Mutating a minibinder against a c-type cytochrome

The surface covered by the binder was made mostly of loops, with a short helical stretch among them. It presented prolines and valines, exposed backbone and a few charged side chains. The target was a c-type cytochrome from Pseudomonadota, and the 76-residue minibinder lay against it with its second and third helices.

Target sequence: MRFALGAAVLIVVSGRLLASDADGQAALELGKDVFTSLAEPRCSVCHTLADAGAAGKVGPSLDEQQPTEDDVKLSIMEGGGVMPPYAGILTPEQIDAVAKYVSSVAGKTQ

Starting binder sequence: SDAFKAELRRQLAENGLTDEESFQDLMEIFDLFLEEFLRQEGATEDNEAVVAEAERQFLLIAPYAVREIARLKAQQ

All structures and changes in binding were computed, and none was checked by measurement. Each trial mutated the template, meaning the best binder so far.

Trial 1 made Leu32→Ile, Ala52→Glu and Leu59→Met in the starting design. Leu32, on helix 2, rested against target Lys57, while the other two, on helix 3, had no lasting target contact. Carrying these mutations, the binder formed a stronger predicted interaction than the template did. Ile32 reached target Val58 as well as Lys57, and binder Phe33 also met that valine. Better cover of a hydrophobic side chain may have helped, although no single mutation could be credited. All three were carried forward.

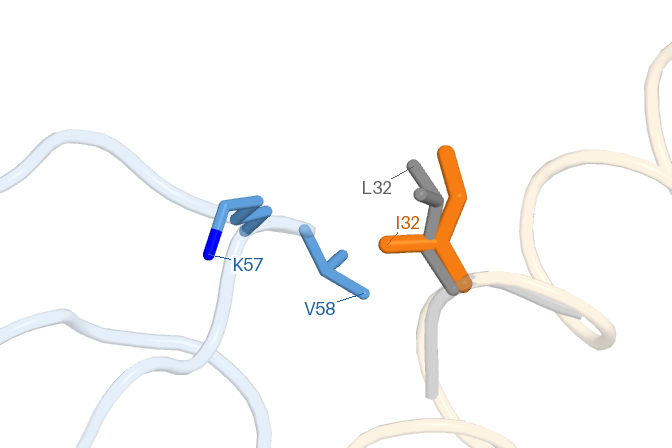
Leu32→Ile beside target Lys57 and Val58, with the old side chain gray, the new one orange and the target residues blue. In every panel, a dashed line is a polar contact in that particular model; the discussion ignores those that don't recur across predictions.

Trial 2 combined Phe33→Met and Glu36→Gln on helix 2 with Leu60→Asn on helix 3. Phe33 lay against target Pro41, Val45, Cys46 and Val58. Glu36 touched target Val45, Ala55 and Gly56 and hydrogen-bonded to the Ala55 backbone, and Leu60 covered target Glu40 and Pro41. Versus the template, this variant was predicted to bind far worse. Met33 retained only target Val45, Gln36 lost the hydrogen bond, and Asn60 traded its packing for a hydrogen bond to the backbone of target Glu40. Lost nonpolar contact around target Pro41 was a plausible cause.

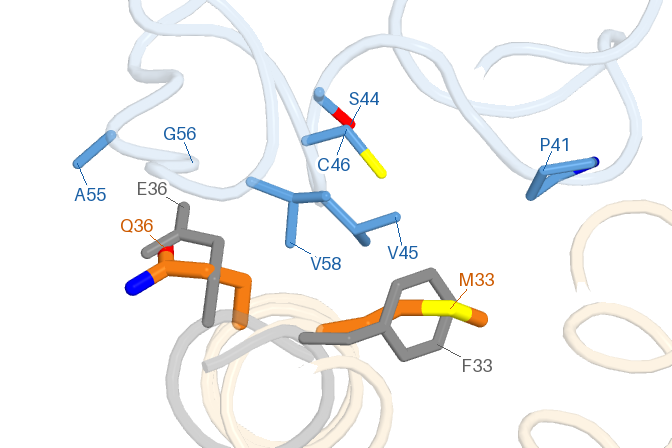
Glu36→Gln and Phe33→Met near target Pro41, Val45, Cys46 and Ala55.

Trial 3 introduced Ile32→Val, Gln40→Pro and Leu60→Tyr. Ile32 touched target Lys57 and Val58, and Leu60 target Glu40 and Pro41. Gln40, on helix 2, hydrogen-bonded to both the backbone and side chain of target Ser44. In silico, the set lowered affinity sharply. Val32 and Tyr60 kept the same partners, but Pro40 lost the serine, and binder Phe37 and Glu41 both left target Arg42. Proline cannot donate a hydrogen bond and may also have distorted this end of the helix.

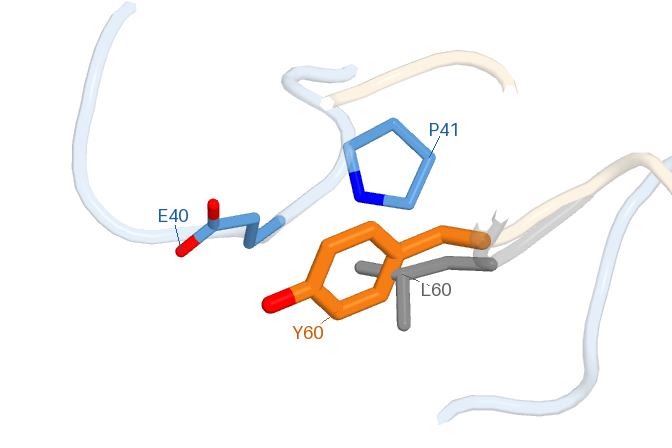
Leu60→Tyr beside target Glu40 and Pro41.

Trial 4 made Glu41→Tyr, Tyr64→Lys and Glu68→His. Glu41, on helix 2, formed a salt bridge with target Arg42. On helix 3, Tyr64 lay over target Val82, Pro84 and Pro85, and Glu68 against target Gly81 and Val82. Under these mutations, predicted binding was far worse. The binder could not be placed reliably, so its new contacts were unknown. Removing a charge pair along with a ring suited to proline surfaces may have weakened the hold of both helices.

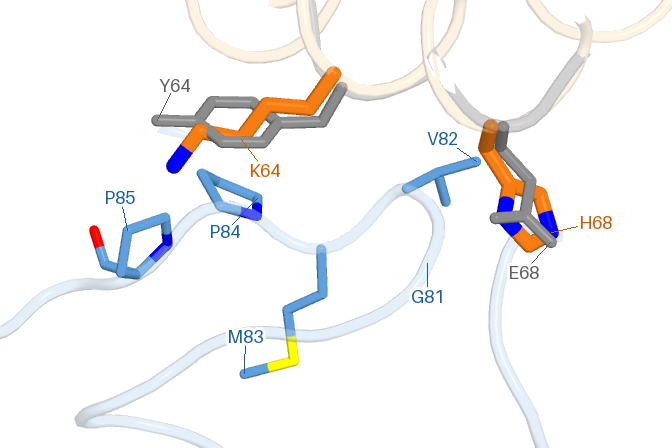
Tyr64→Lys and Glu68→His, laid onto the template's pose, near target Gly81, Val82, Pro84 and Pro85.

Trial 5 paired Glu52→Ala with Ile61→Met, both on helix 3. Glu52 had no regular partner, whereas Ile61 touched target Pro41 and Val82. Against the template, the pair won on predicted binding. Met61 kept both contacts and added target Pro84, while Ala52 stayed off the interface. Binder Gln57 gained target Glu40, and binder Phe33 lost target Val58. The longer, flexible methionine may have spanned the two target loops better, though its effect was not isolated. This variant became the template.

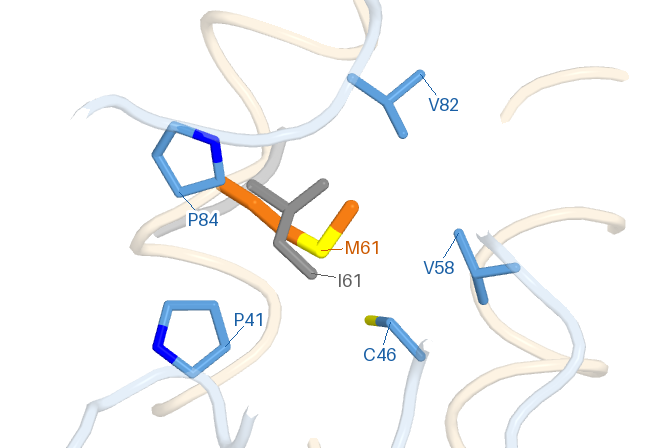
Ile61→Met among target Pro41, Val82 and Pro84.

Trial 6 tested Gln57→Phe and Tyr64→Leu on helix 3. Gln57 touched target Glu40 and Pro41 and hydrogen-bonded to the backbone of target Arg42, and Tyr64 covered target Val82, Pro84 and Pro85. The mutations rendered the modelled binder much less potent at binding. Phe57 kept only target Glu40, Leu64 fell short of target Pro85, and binder Arg56 lost its salt bridge to target Glu40. The missing amide at 57 and the shorter reach at 64 could both have contributed.

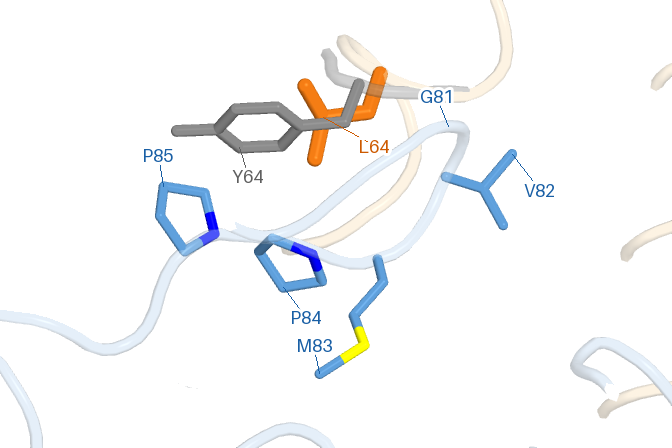
Tyr64→Leu beside target Val82, Pro84 and Pro85.

Trial 7 made Phe33→Leu, Arg56→Lys and Ala65→Arg. Phe33 contacted target Pro41, Val45 and Cys46. On helix 3, Arg56 paired with target Glu40 and Ala65 sat against target Val82. Carrying these mutations, the binder formed a far weaker computed interaction than the template. Leu33 reached only target Val45, Lys56 merely grazed target Glu40, and Arg65 stayed on target Val82. Like methionine, leucine apparently could not replace the broad ring at 33, and a positive charge alone did not preserve the salt bridge.

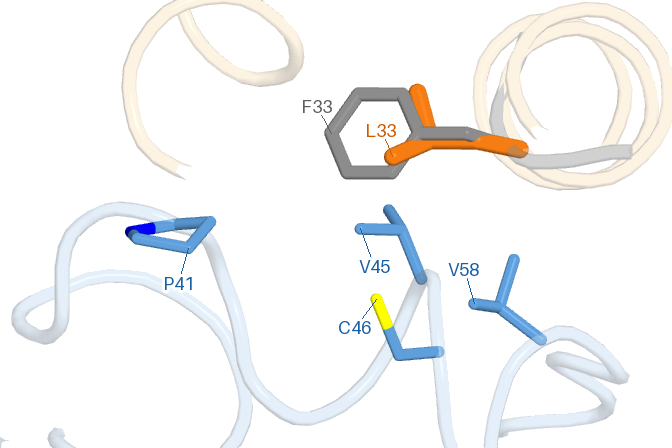
Phe33→Leu near target Pro41, Val45, Cys46 and Val58.

Trial 8 combined Arg39→His, Glu41→Gln and Ala65→Phe. Arg39, on helix 2, hydrogen-bonded to the backbone of target Gly53, Glu41 paired with target Arg42, and Ala65 touched target Val82. Versus the template, the variant was expected to bind much worse. His39 left the target, and neutral Gln41 only brushed the arginine. Phe65 added target Val58, but binder Met61 lost target Val82 and binder Phe33 lost target Pro41. The new ring may have crowded its neighbours, compounding the polar losses.

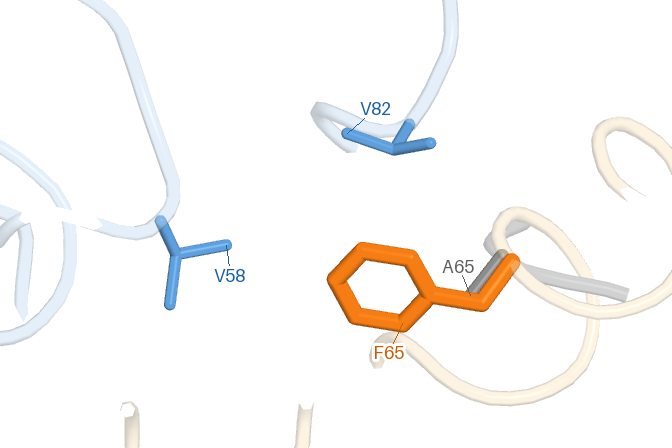
Ala65→Phe beside target Val58 and Val82.

Trial 9 made Thr44→Asp in the loop between helices 2 and 3, and Glu48→Pro in helix 3. Neither original residue had a persistent target contact. In silico, the pair left affinity about the same. The new residues also stayed clear of the target, which probably explained the tie. The template was retained.

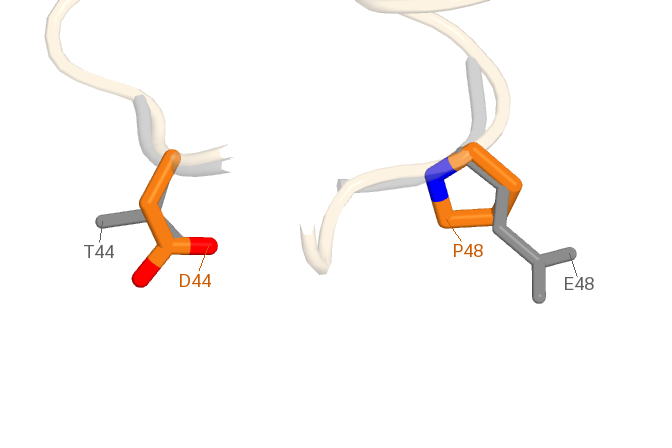
Thr44→Asp and Glu48→Pro, with no target residue near enough to draw.

Trial 10 introduced Glu41→Asn, Glu53→Tyr and Arg56→Lys. Glu41 and Arg56 formed the salt bridges to target Arg42 and Glu40, respectively, while Glu53, on helix 3, sat near the like charge of target Glu40. Under these mutations, computed binding was far worse. Asn41 and Tyr53 made only glancing contact, Lys56 had no steady partner, and packing on target Pro41 and Arg42 thinned. Any relief of repulsion was probably outweighed by losing both bridges.

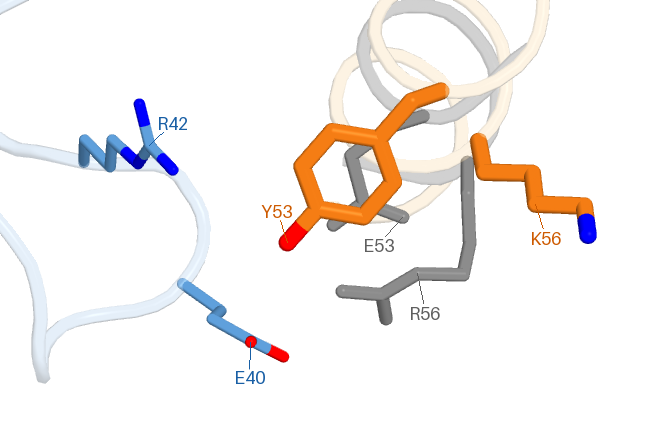
Glu53→Tyr and Arg56→Lys near target Glu40 and Arg42.

Trial 11 paired Glu36→Tyr with Arg56→His. Glu36 lay along target Val45, Ala55 and Gly56 with its backbone hydrogen bond, and Arg56 held target Glu40. Against the template, the pair lost heavily on predicted binding. Tyr36 added target Lys57 but gave up the hydrogen bond, and binder Arg39 lost its own to target Gly53. The shorter, largely neutral His56 scarcely reached target Glu40. Extra packing seemed a poor substitute for these polar links.

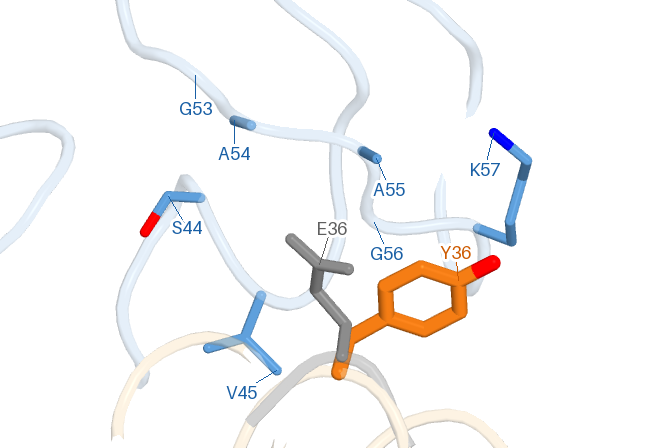
Glu36→Tyr beside target Val45, Ala55, Gly56 and Lys57.

Trial 12 made Ile32→Glu, Phe33→Trp and Arg39→His. Ile32 touched target Lys57 and Val58, Phe33 target Pro41, Val45 and Cys46, and Arg39 the backbone of target Gly53. The set rendered the binder less potent in predicted binding. Trp33 kept the old ring's partners and added target Arg42, but Glu32 hardly met the target and His39 had no stable contact. Binder Gln57 and Met61 both lost target Pro41. Tryptophan appeared to fill the aromatic role, perhaps at its neighbours' expense.

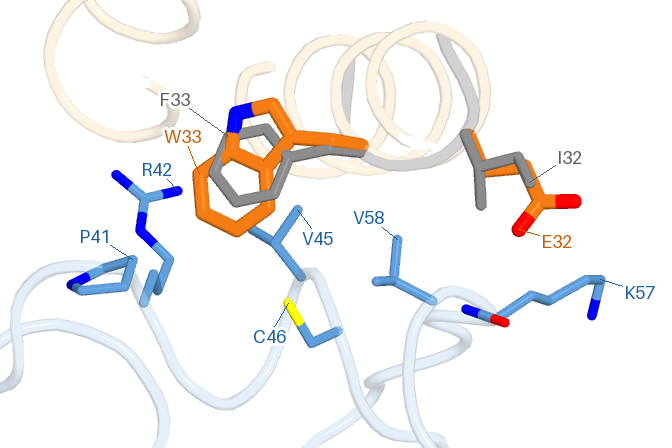
Phe33→Trp and Ile32→Glu near target Pro41, Arg42, Val45, Lys57 and Val58.

Trial 13 combined Gln40→Glu, Glu53→Tyr and Gln57→Phe. The glutamines hydrogen-bonded to target Ser44 and the backbone of target Arg42, respectively, and Glu53 lay near target Glu40. Carrying these mutations, the binder formed a much weaker modelled interaction than the template. The binder's new Glu40 gained a salt bridge to target Arg42 and kept the bond to the serine side chain, but not to its backbone. Tyr53 and Phe57 made little or no contact, and binder Arg56 lost its bridge, as in the other Phe57 variant. This suggested that Gln57 helped organize the polar contacts around it.

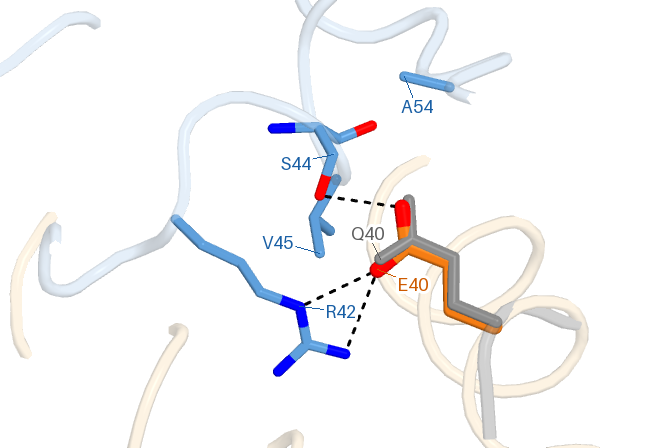
Gln40→Glu beside target Arg42, Ser44 and Val45.

Trial 14 made Ile32→Leu, Met61→Ile and Val66→Ile. Ile32 touched target Lys57 and Val58, Met61 spanned target Pro41, Val82 and Pro84, and Val66, on helix 3, was off the interface. Versus the template, the variant was predicted to bind worse. Leu32 lost target Val58, although binder Ile29 picked it up, and Ile61 lost target Pro84. The result fitted a preference for methionine at 61 without proving it.

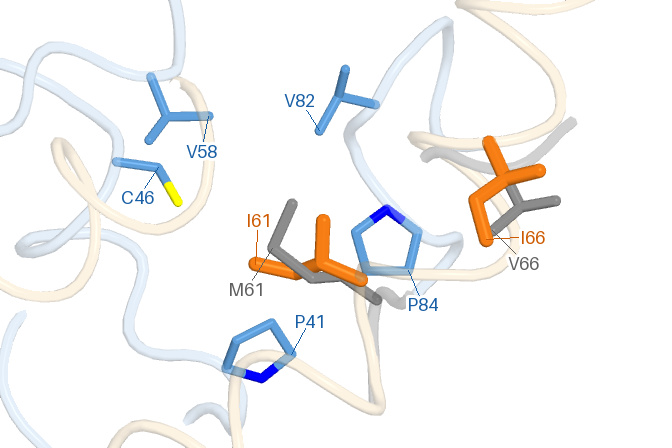
Met61→Ile and Val66→Ile, shown with target Pro41, Val82 and Pro84.

Trial 15 tested Arg39→Gln and Ala65→Tyr. Arg39 bonded to the backbone of target Gly53, and Ala65 rested on target Val82. In silico, the pair greatly lowered affinity. No dependable pose emerged from which to read contacts. The result resembled earlier trials that shortened residue 39 or enlarged residue 65, and either change could have been responsible.

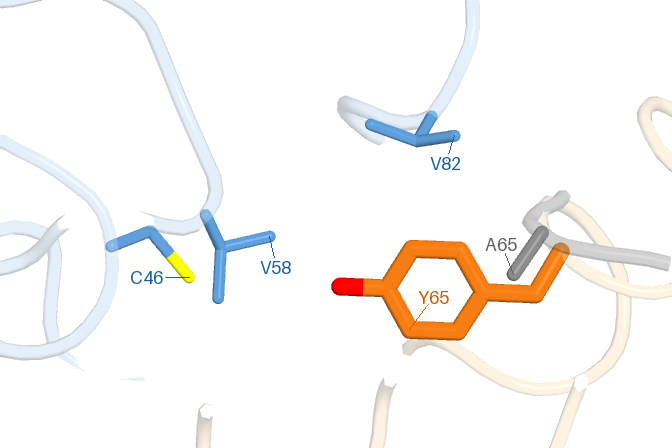
Ala65→Tyr near target Cys46, Val58 and Val82.

Trial 16 combined Phe30→Tyr, Ile32→Leu and Thr44→Asp. Ile32 touched target Lys57 and Val58, while Phe30 on helix 2 and Thr44 in the loop had no lasting contact. Under these mutations, predicted binding was better than the template's. Tyr30 and Asp44 stayed off the interface and Leu32 kept only target Lys57, so the contacts did not explain the gain. All three were kept.

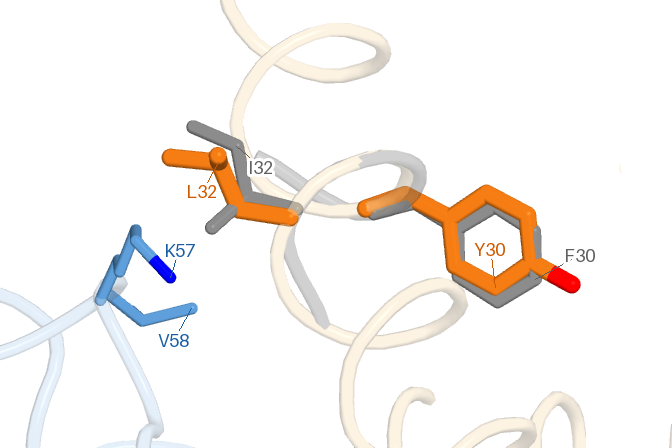
Ile32→Leu and Phe30→Tyr, shown with target Lys57 and Val58.

The design from trial 16 was the best overall. It had a confidently modelled interface and was predicted to bind far better than the start, from which it differed by Phe30→Tyr, Thr44→Asp, Leu59→Met and Ile61→Met.

Final binder sequence: SDAFKAELRRQLAENGLTDEESFQDLMEIYDLFLEEFLRQEGADEDNEAVVAEAERQFMLMAPYAVREIARLKAQQ

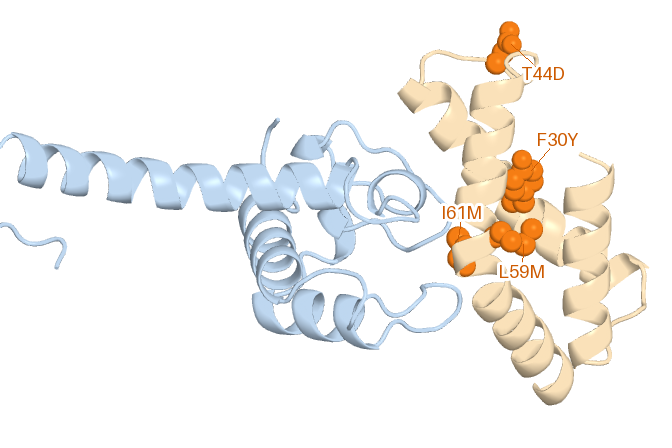
The final complex, with the target pale blue, the binder pale orange and the side chains that differ from the start as orange spheres.

Because mutations always came in groups, the preferences at single positions remained inferences. The predictions favored a nonpolar centre, with phenylalanine at binder position 33 against target Pro41, Val45 and Cys46, leucine at 60 over target Pro41, and methionine at 61 reaching from that proline to target Val82 and Pro84. They also favored tyrosine at 64 across target Pro84 and Pro85, and a small alanine at 65. Either leucine or isoleucine served at 32.

Around that centre, the favored designs kept salt bridges from binder Glu41 to target Arg42 and from binder Arg56 to target Glu40. They also kept binder Glu36, Arg39, Gln40 and Gln57 hydrogen-bonded to the target backbone at Ala55, Gly53, Ser44 and Arg42, respectively. The predictions argued against shortening or neutralizing these charged residues, removing the rings at 33 or 64, and placing proline at 40, phenylalanine at 57 or a large side chain at 65.